Designing a nanobody against a Nostoc methyl-accepting chemotaxis protein

How can a few antibody loops grip a surface where strands meet helices, and where charged side chains lie among aromatic ones? Exposed backbone needs hydrogen-bond partners, nonpolar patches need covering, and any charge taken out of water needs compensation. This is the problem posed by our target, a methyl-accepting chemotaxis protein from Nostoc, possibly just one domain of it.

Target sequence: MIEARKRPSKPFGRQAITQHLQSAMMRRSANSAIFLSYSREGLAQEIGDWAEGVSESGYWIATTHPFLIIAIRFLVIQQKLNKLRAFESELDVTAVEQQIQQIRTALGRIRTIELLQKCFMV

Starting nanobody: QVQLVESGGGLVQVGGSLRLSCVVSGSIDAILYIGWYRQAPGKRREMVADIFATSNIRYAGSVKGRFTISRDNAKKTSYLQMNNVKPEDTGVYYCRLINFSDYWGQGTQVTVSS

Residues are numbered sequentially along each chain, not by an antibody scheme, and every substitution is in the binder. All structures and effects on binding are computational predictions, not measurements. Each design is compared with the working design, the best so far, which at first is the starting nanobody.

1. Q: Asp29 in CDR1 forms a salt bridge with the target's Arg14 and rests against its Val54. What does D29S do?

A: It is predicted to weaken binding greatly, and the binder can no longer be placed reliably. Serine is shorter and uncharged, so the likely cost is the pairing with arginine.

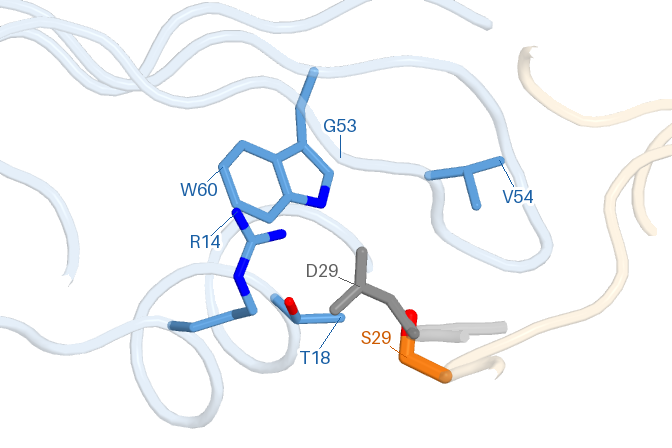
D29S beside target Arg14 and Val54, with the old side chain gray, the new one orange and target residues blue. These views use one predicted model apiece and draw its polar contacts as dashes; the description keeps to bonds found in a majority of the models.

2. Q: Ala30 in CDR1 lies against target Val54, Ser55 and Glu56. Arg58 in CDR2 hydrogen-bonds to the backbone of target Ala86 and touches Phe87. How does A30P+R58P fare?

A: The pair severely underperforms in silico, leaving the binding geometry uncertain. Proline restricts the backbone and cannot donate hydrogen bonds, so either substitution could be responsible.

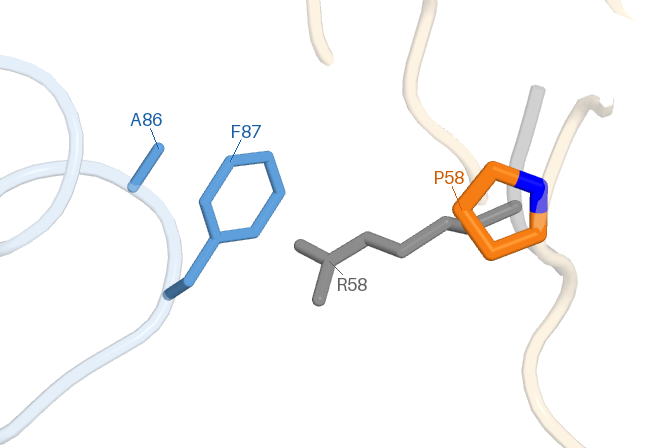
R58P near target Ala86 and Phe87, laid onto the earlier design's pose.

3. Q: Asp102 in CDR3 only grazes the target's Arg85. What follows from D102L?

A: Binding is predicted to weaken, and no dependable arrangement emerges. So faint a contact explains little, though an acid may help by attracting the arginine from a distance.

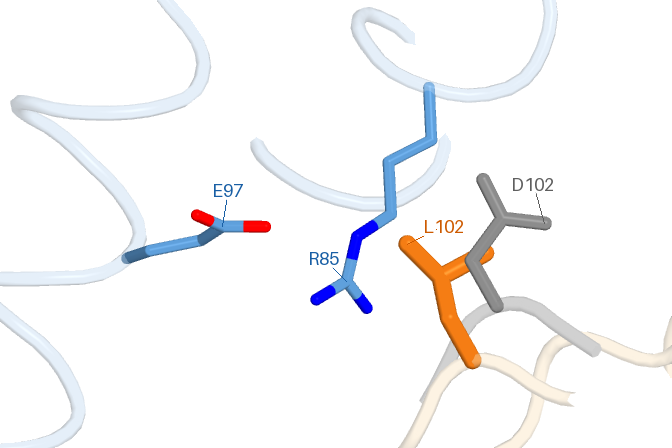
D102L with target Arg85 and Glu97.

4. Q: Asn99 in CDR3 touches target Val54 and hydrogen-bonds through its backbone to target Tyr59. What about N99L?

A: This is predicted to impair binding sharply, with no trustworthy model of the complex. Leucine has the same backbone groups, so the asparagine side chain presumably contributes something else, perhaps support for the loop's shape.

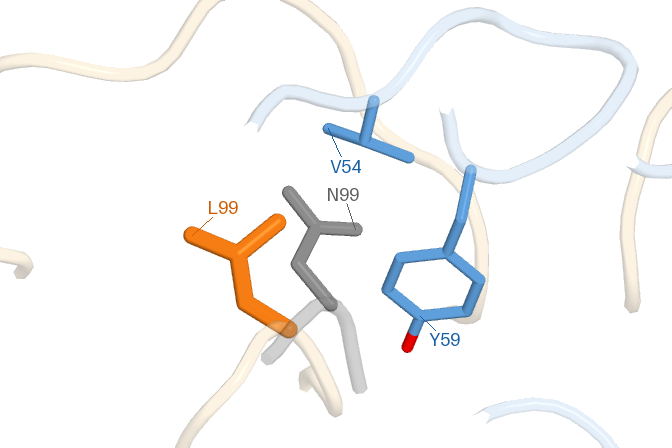
N99L with target Val54 and Tyr59.

5. Q: Phe52 in CDR2 sits against the target's Asn82 and Phe87. What happens with F52N?

A: The design underperforms in silico by a wide margin, and its position on the target is unresolved. A small polar amide probably cannot cover this helical surface as an aromatic ring does.

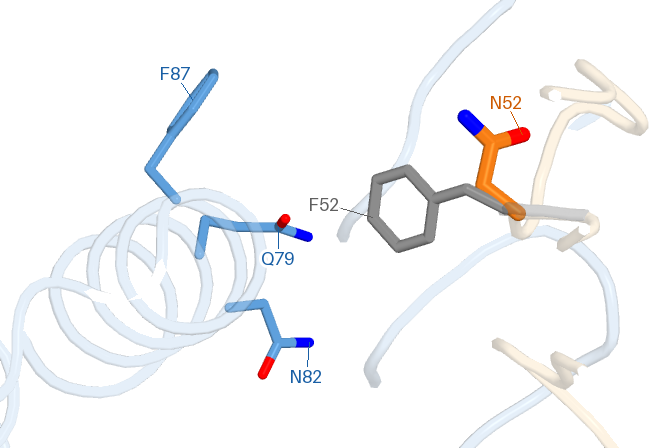
F52N with target Gln79, Asn82 and Phe87.

6. Q: Ala53 in CDR2 touches the target's Ser57. How does A53Q compare?

A: It is predicted to improve binding and becomes the working design. Gln53 keeps that contact and adds a hydrogen bond to the Ser57 backbone. A longer polar side chain plausibly suits the exposed peptide groups of this target loop.

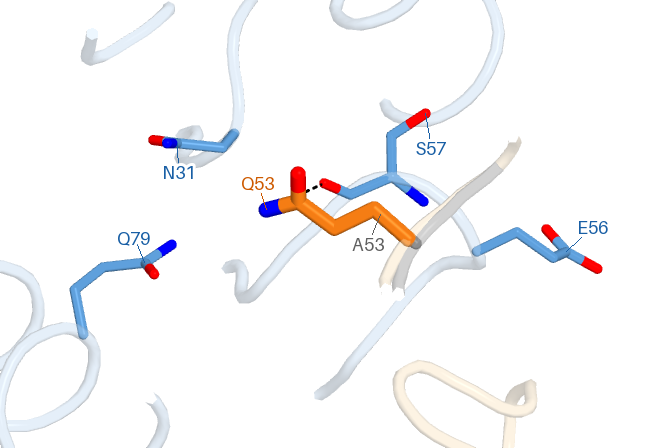
A53Q with target Asn31, Glu56, Ser57 and Gln79.

7. Q: In CDR1, Ala30 meets target Val54 through Glu56, while Leu32 meets target Gly58 and Tyr59. What is the effect of A30K+L32H?

A: Predicted binding is much weaker, without a credible placement. Lysine could crowd the strand, and histidine brings polarity to a largely nonpolar contact, but their effects cannot be separated.

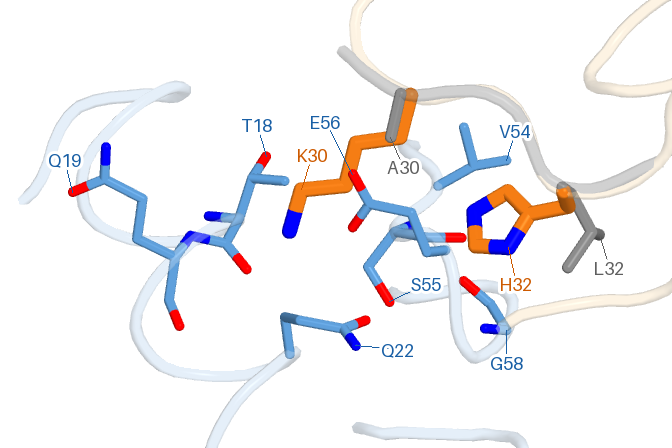
A30K+L32H near target Val54, Ser55, Glu56 and Gly58, laid onto the earlier design's pose.

8. Q: Now take Ala30 alone, with its methyl group beside target Val54, Ser55 and Glu56. What does A30N give?

A: It is predicted to impair binding heavily, and the docking is again uncertain. Together with the proline and lysine designs, this suggests little room for anything larger than alanine.

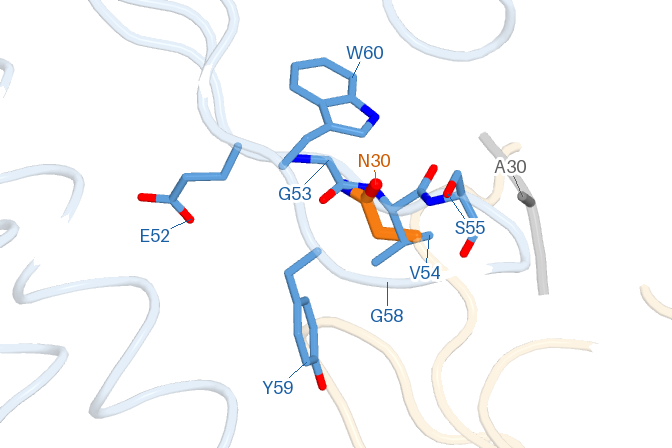
A30N near target Val54, Ser55 and Gly58, laid onto the earlier design's pose.

9. Q: Tyr33 in CDR1 contacts target Ala86, and Phe52 contacts target Asn82 and Phe87. Where does Y33H+F52Y lead?

A: The pair outperforms in silico and joins Gln53 in the working design. His33 still meets Ala86, Tyr52 keeps Phe87 but not Asn82, and the binder's Asp102 now rests against target Arg85. Tyrosine retains the ring that asparagine lacked, which may be why it fits. The contacts do not show which substitution brings the gain.

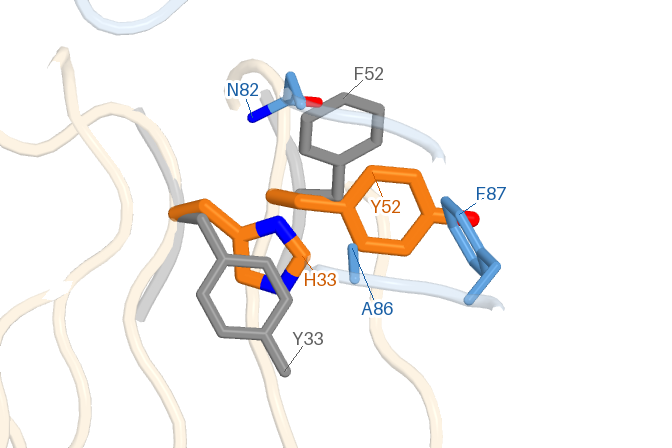
Y33H+F52Y with target Asn82, Ala86 and Phe87.

10. Q: The binder's Thr54, in CDR2, now touches target Met26, hydrogen-bonds to Ser57 and pairs backbone to backbone with Glu56. What does T54D change?

A: Binding is predicted to weaken substantially. Asp54 only brushes Glu56 and Ser57. The salt bridge from framework Arg44 to target Glu90 disappears, as does the binder's Asp102 contact with Arg85. Repulsion from Glu56 may be pushing the loop away.

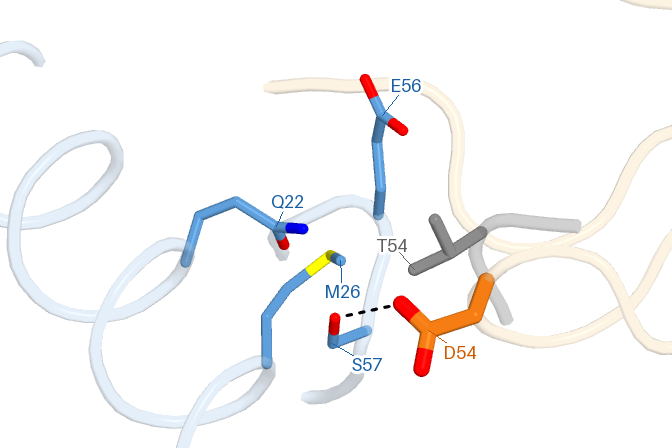
T54D with target Met26, Glu56 and Ser57.

11. Q: In the working design, Gln53 now only skims target Asn31, Glu56, Ser57, Gln79 and Asn82. How does Q53L do?

A: It underperforms badly in silico. Leu53 settles against Asn31, but the binder's neighboring Thr54 loses its hydrogen bonds to Glu56 and Ser57. A branched hydrocarbon seems poorly matched to these polar surroundings and may displace the loop.

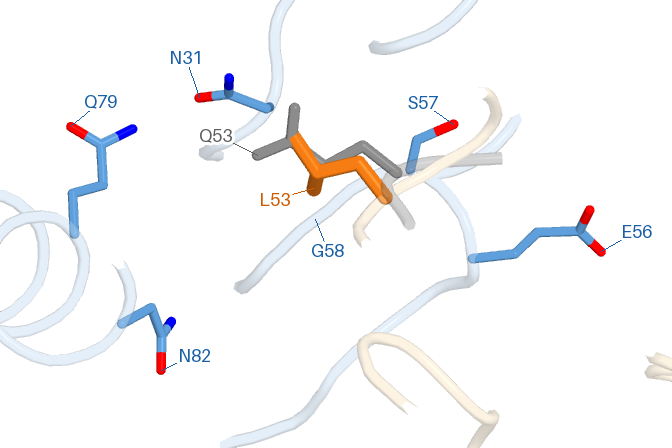
Q53L with target Asn31, Glu56, Ser57, Gln79 and Asn82.

12. Q: Asp29 lies against target Arg14 and Val54, with a salt bridge to the first and a hydrogen bond to the backbone of the second. What comes of D29L?

A: A large loss of binding is predicted, and the complex has no settled geometry. Leucine is near aspartate in size but can make neither polar interaction. As with serine, the missing carboxylate is the likely cause.

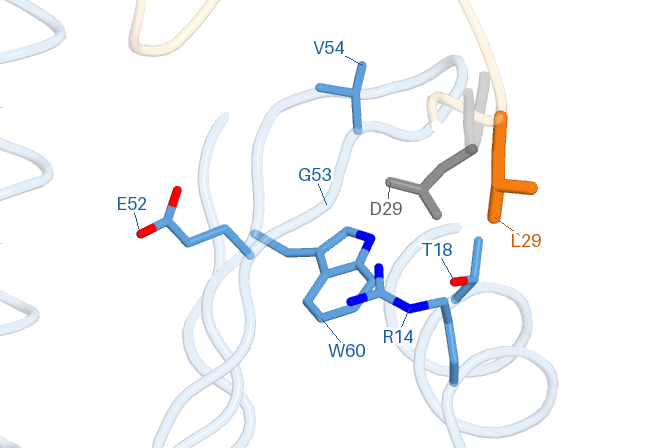
D29L with target Arg14, Thr18 and Val54.

13. Q: Asn99 still touches target Val54 and bonds through its backbone to Tyr59. What should we expect of N99D?

A: It is predicted to impair binding markedly. Asp99 keeps both contacts, so they do not explain the result. Elsewhere, binder Asp29 gains target Thr18 and Gln53 regains its Ser57 bond, while Arg44 loses target Glu90, Tyr52 loses Phe87 and Thr54 loses its Ser57 bond. Since leucine also fares poorly, the position may need a neutral, polar amide.

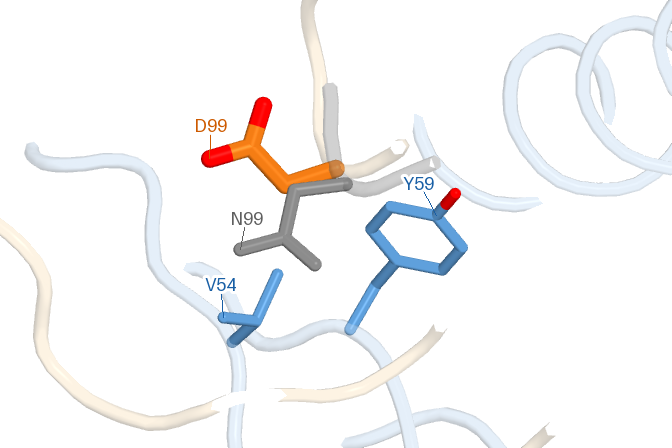
N99D with target Val54 and Tyr59.

14. Q: Asp29 pairs with target Arg14, and Arg96 in CDR3 hydrogen-bonds to the backbone of target Arg85. What happens when D29R+R96E reverses both charges?

A: The design drastically underperforms in silico and cannot be positioned with confidence. Arg29 would face another positive charge, and glutamate cannot donate the bond Arg96 makes. Earlier substitutions suggest that losing Asp29 could suffice, so the share due to R96E is unknown.

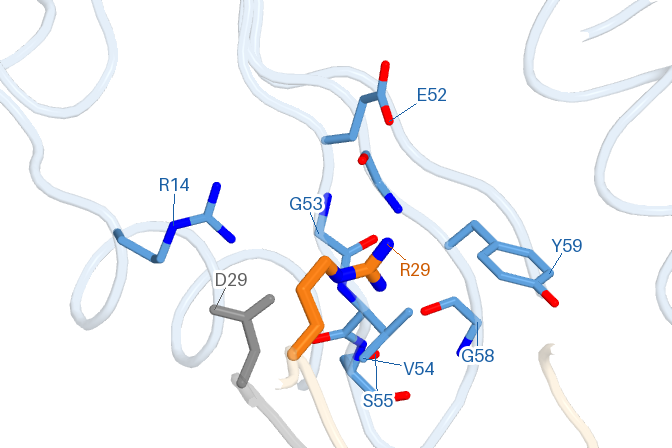
D29R near target Arg14 and Val54, laid onto the earlier design's pose.

15. Q: In CDR3, Ile98 leans on target Arg85 and Ala86, while Ser101 just reaches Arg85. What is the result of I98A+S101E?

A: The pair is predicted to weaken binding considerably. Ala98 makes only glancing contact with target Tyr59 and Arg85, and Glu101 forms no salt bridge with Arg85. Binder His33 shifts from Ala86 to a hydrogen bond with Tyr59, while Arg44 and Tyr52 lose their target partners. Lost nonpolar bulk could loosen the fit, though the added charge may also contribute.

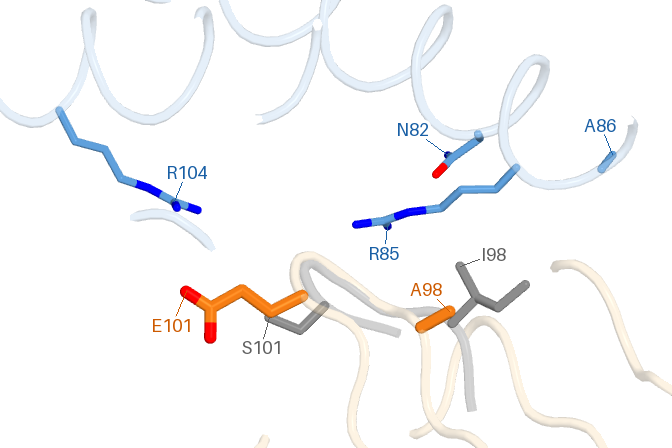
I98A+S101E with target Asn82, Arg85 and Ala86.

16. Q: Asp102 now rests against the target's Arg85. How does D102N, similar in shape but neutral, perform?

A: It underperforms in silico. Asn102 hardly reaches Arg85. Binder Tyr52 trades target Phe87 for a hydrogen bond to Asn82, and Gln53 bonds to Ser57, but Arg44 loses its salt bridge and Arg58 its bond to Ala86. Both leucine and asparagine remove the charge, which suggests that it matters.

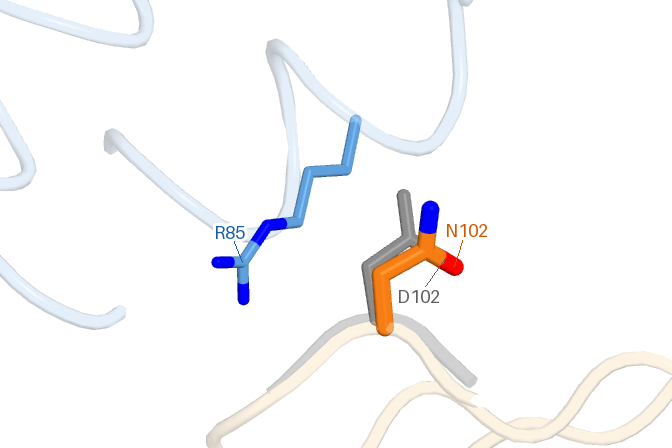
D102N with target Arg85.

17. Q: Leu32 covers the target's Gly58 and Tyr59. What does L32V, shorter by one carbon, do?

A: Binding is predicted to be far weaker. Val32 keeps both contacts and adds target Val54, yet the surroundings rearrange. The backbone bond to Tyr59 passes from binder Asn99 to Ile98, Thr54 loses its backbone pairing with Glu56, and His33 leaves Ala86. Leucine's shape may set the spacing that these interactions need.

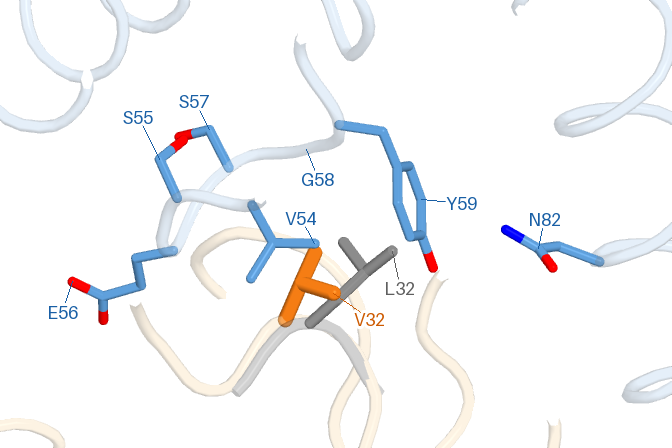
L32V with target Val54, Gly58 and Tyr59.

18. Q: Phe100 in CDR3 nestles among target Glu52, Gly53, Val54, Tyr59, Phe74 and Gln78, and its backbone bonds to Arg85. How does F100L turn out?

A: It is predicted to strengthen binding and is carried into the working design. Leu100 gives up Val54 and Phe74, keeps the rest and adds a backbone hydrogen bond to Gln78. Framework Asn73 stops resting against target Glu56. The smaller side chain may let the loop sit closer to the helix.

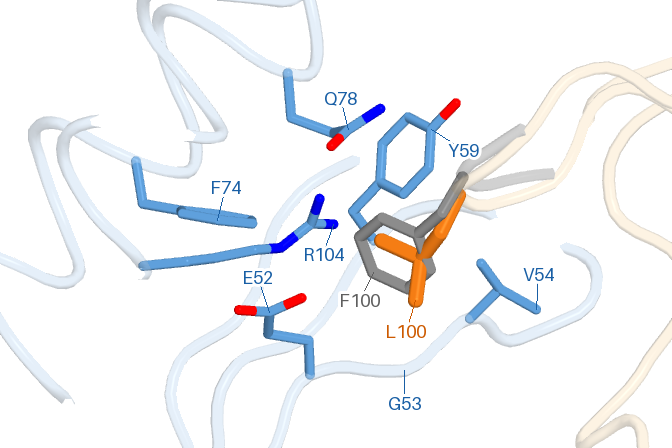
F100L with target Glu52, Gly53, Tyr59, Phe74 and Gln78.

19. Q: Arg58 hydrogen-bonds to the backbone of target Ala86 and lies against Phe87. What about R58K, which keeps the charge?

A: It is predicted to impair binding. Lys58 finds no lasting target contact. Although binder Gln53 bonds to Ser57, His33 loses Ala86, Tyr52 loses Phe87 and Thr54 loses its backbone pairing. Arginine's reach and flat guanidinium group, absent from both lysine and proline, probably matter more than charge alone.

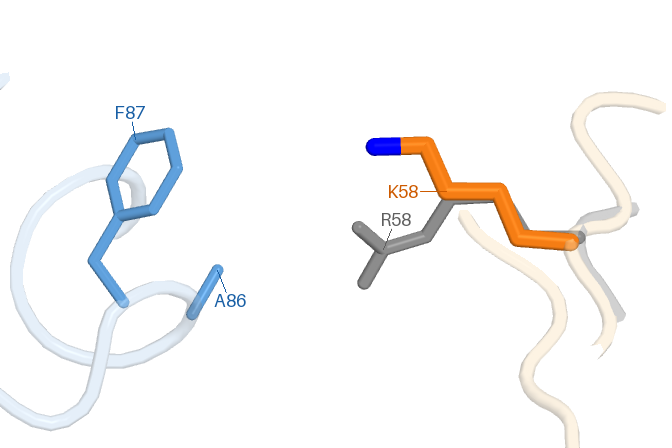
R58K with target Ala86 and Phe87.

The best design overall is design 18, carrying Y33H+F52Y+A53Q+F100L. It far outperforms the starting nanobody in silico, and its interface is predicted with confidence.

Final nanobody: QVQLVESGGGLVQVGGSLRLSCVVSGSIDAILHIGWYRQAPGKRREMVADIYQTSNIRYAGSVKGRFTISRDNAKKTSYLQMNNVKPEDTGVYYCRLINLSDYWGQGTQVTVSS

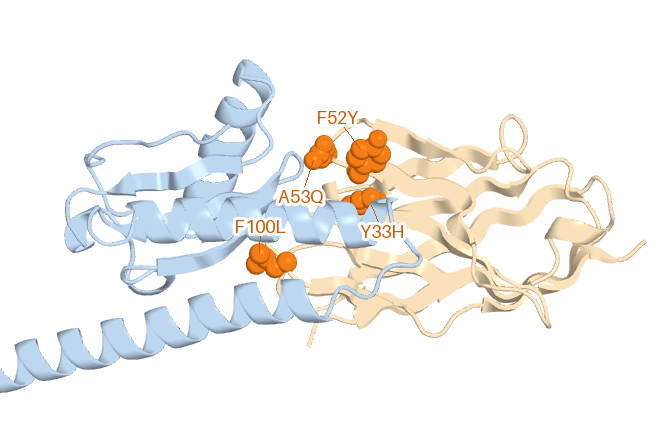
The final complex, with the target pale blue, the binder pale orange and side chains that differ from the start as orange spheres.

What, then, does this target want? Along its strands, the predictions favor a binder with Asp29 to pair with target Arg14, a small Ala30, and Leu32 over target Gly58 and Tyr59. Binder Asn99 does best as a neutral amide, and Leu100 is preferred to phenylalanine between strand and helix.

At the target's Arg85, Ala86 and Phe87, they favor a ring at binder position 52, arginine at 58 and an acid at 102. His33, Arg96 and Ile98 also contact this patch, though none is tested alone. Near target Glu56 and Ser57, they favor glutamine at 53, despite its inconsistent contacts, and Thr54 with its backbone hydrogen bond. Framework Arg44 and Arg71 add modelled salt bridges to target Glu90 and Glu56, respectively.

The predictions argue against removing the acids at binder positions 29 and 102, adding acids at 54 or 99, enlarging position 30, or placing leucine at 53 or 99. Even conservative substitutions need care, since valine at 32 and lysine at 58 are both predicted to weaken binding.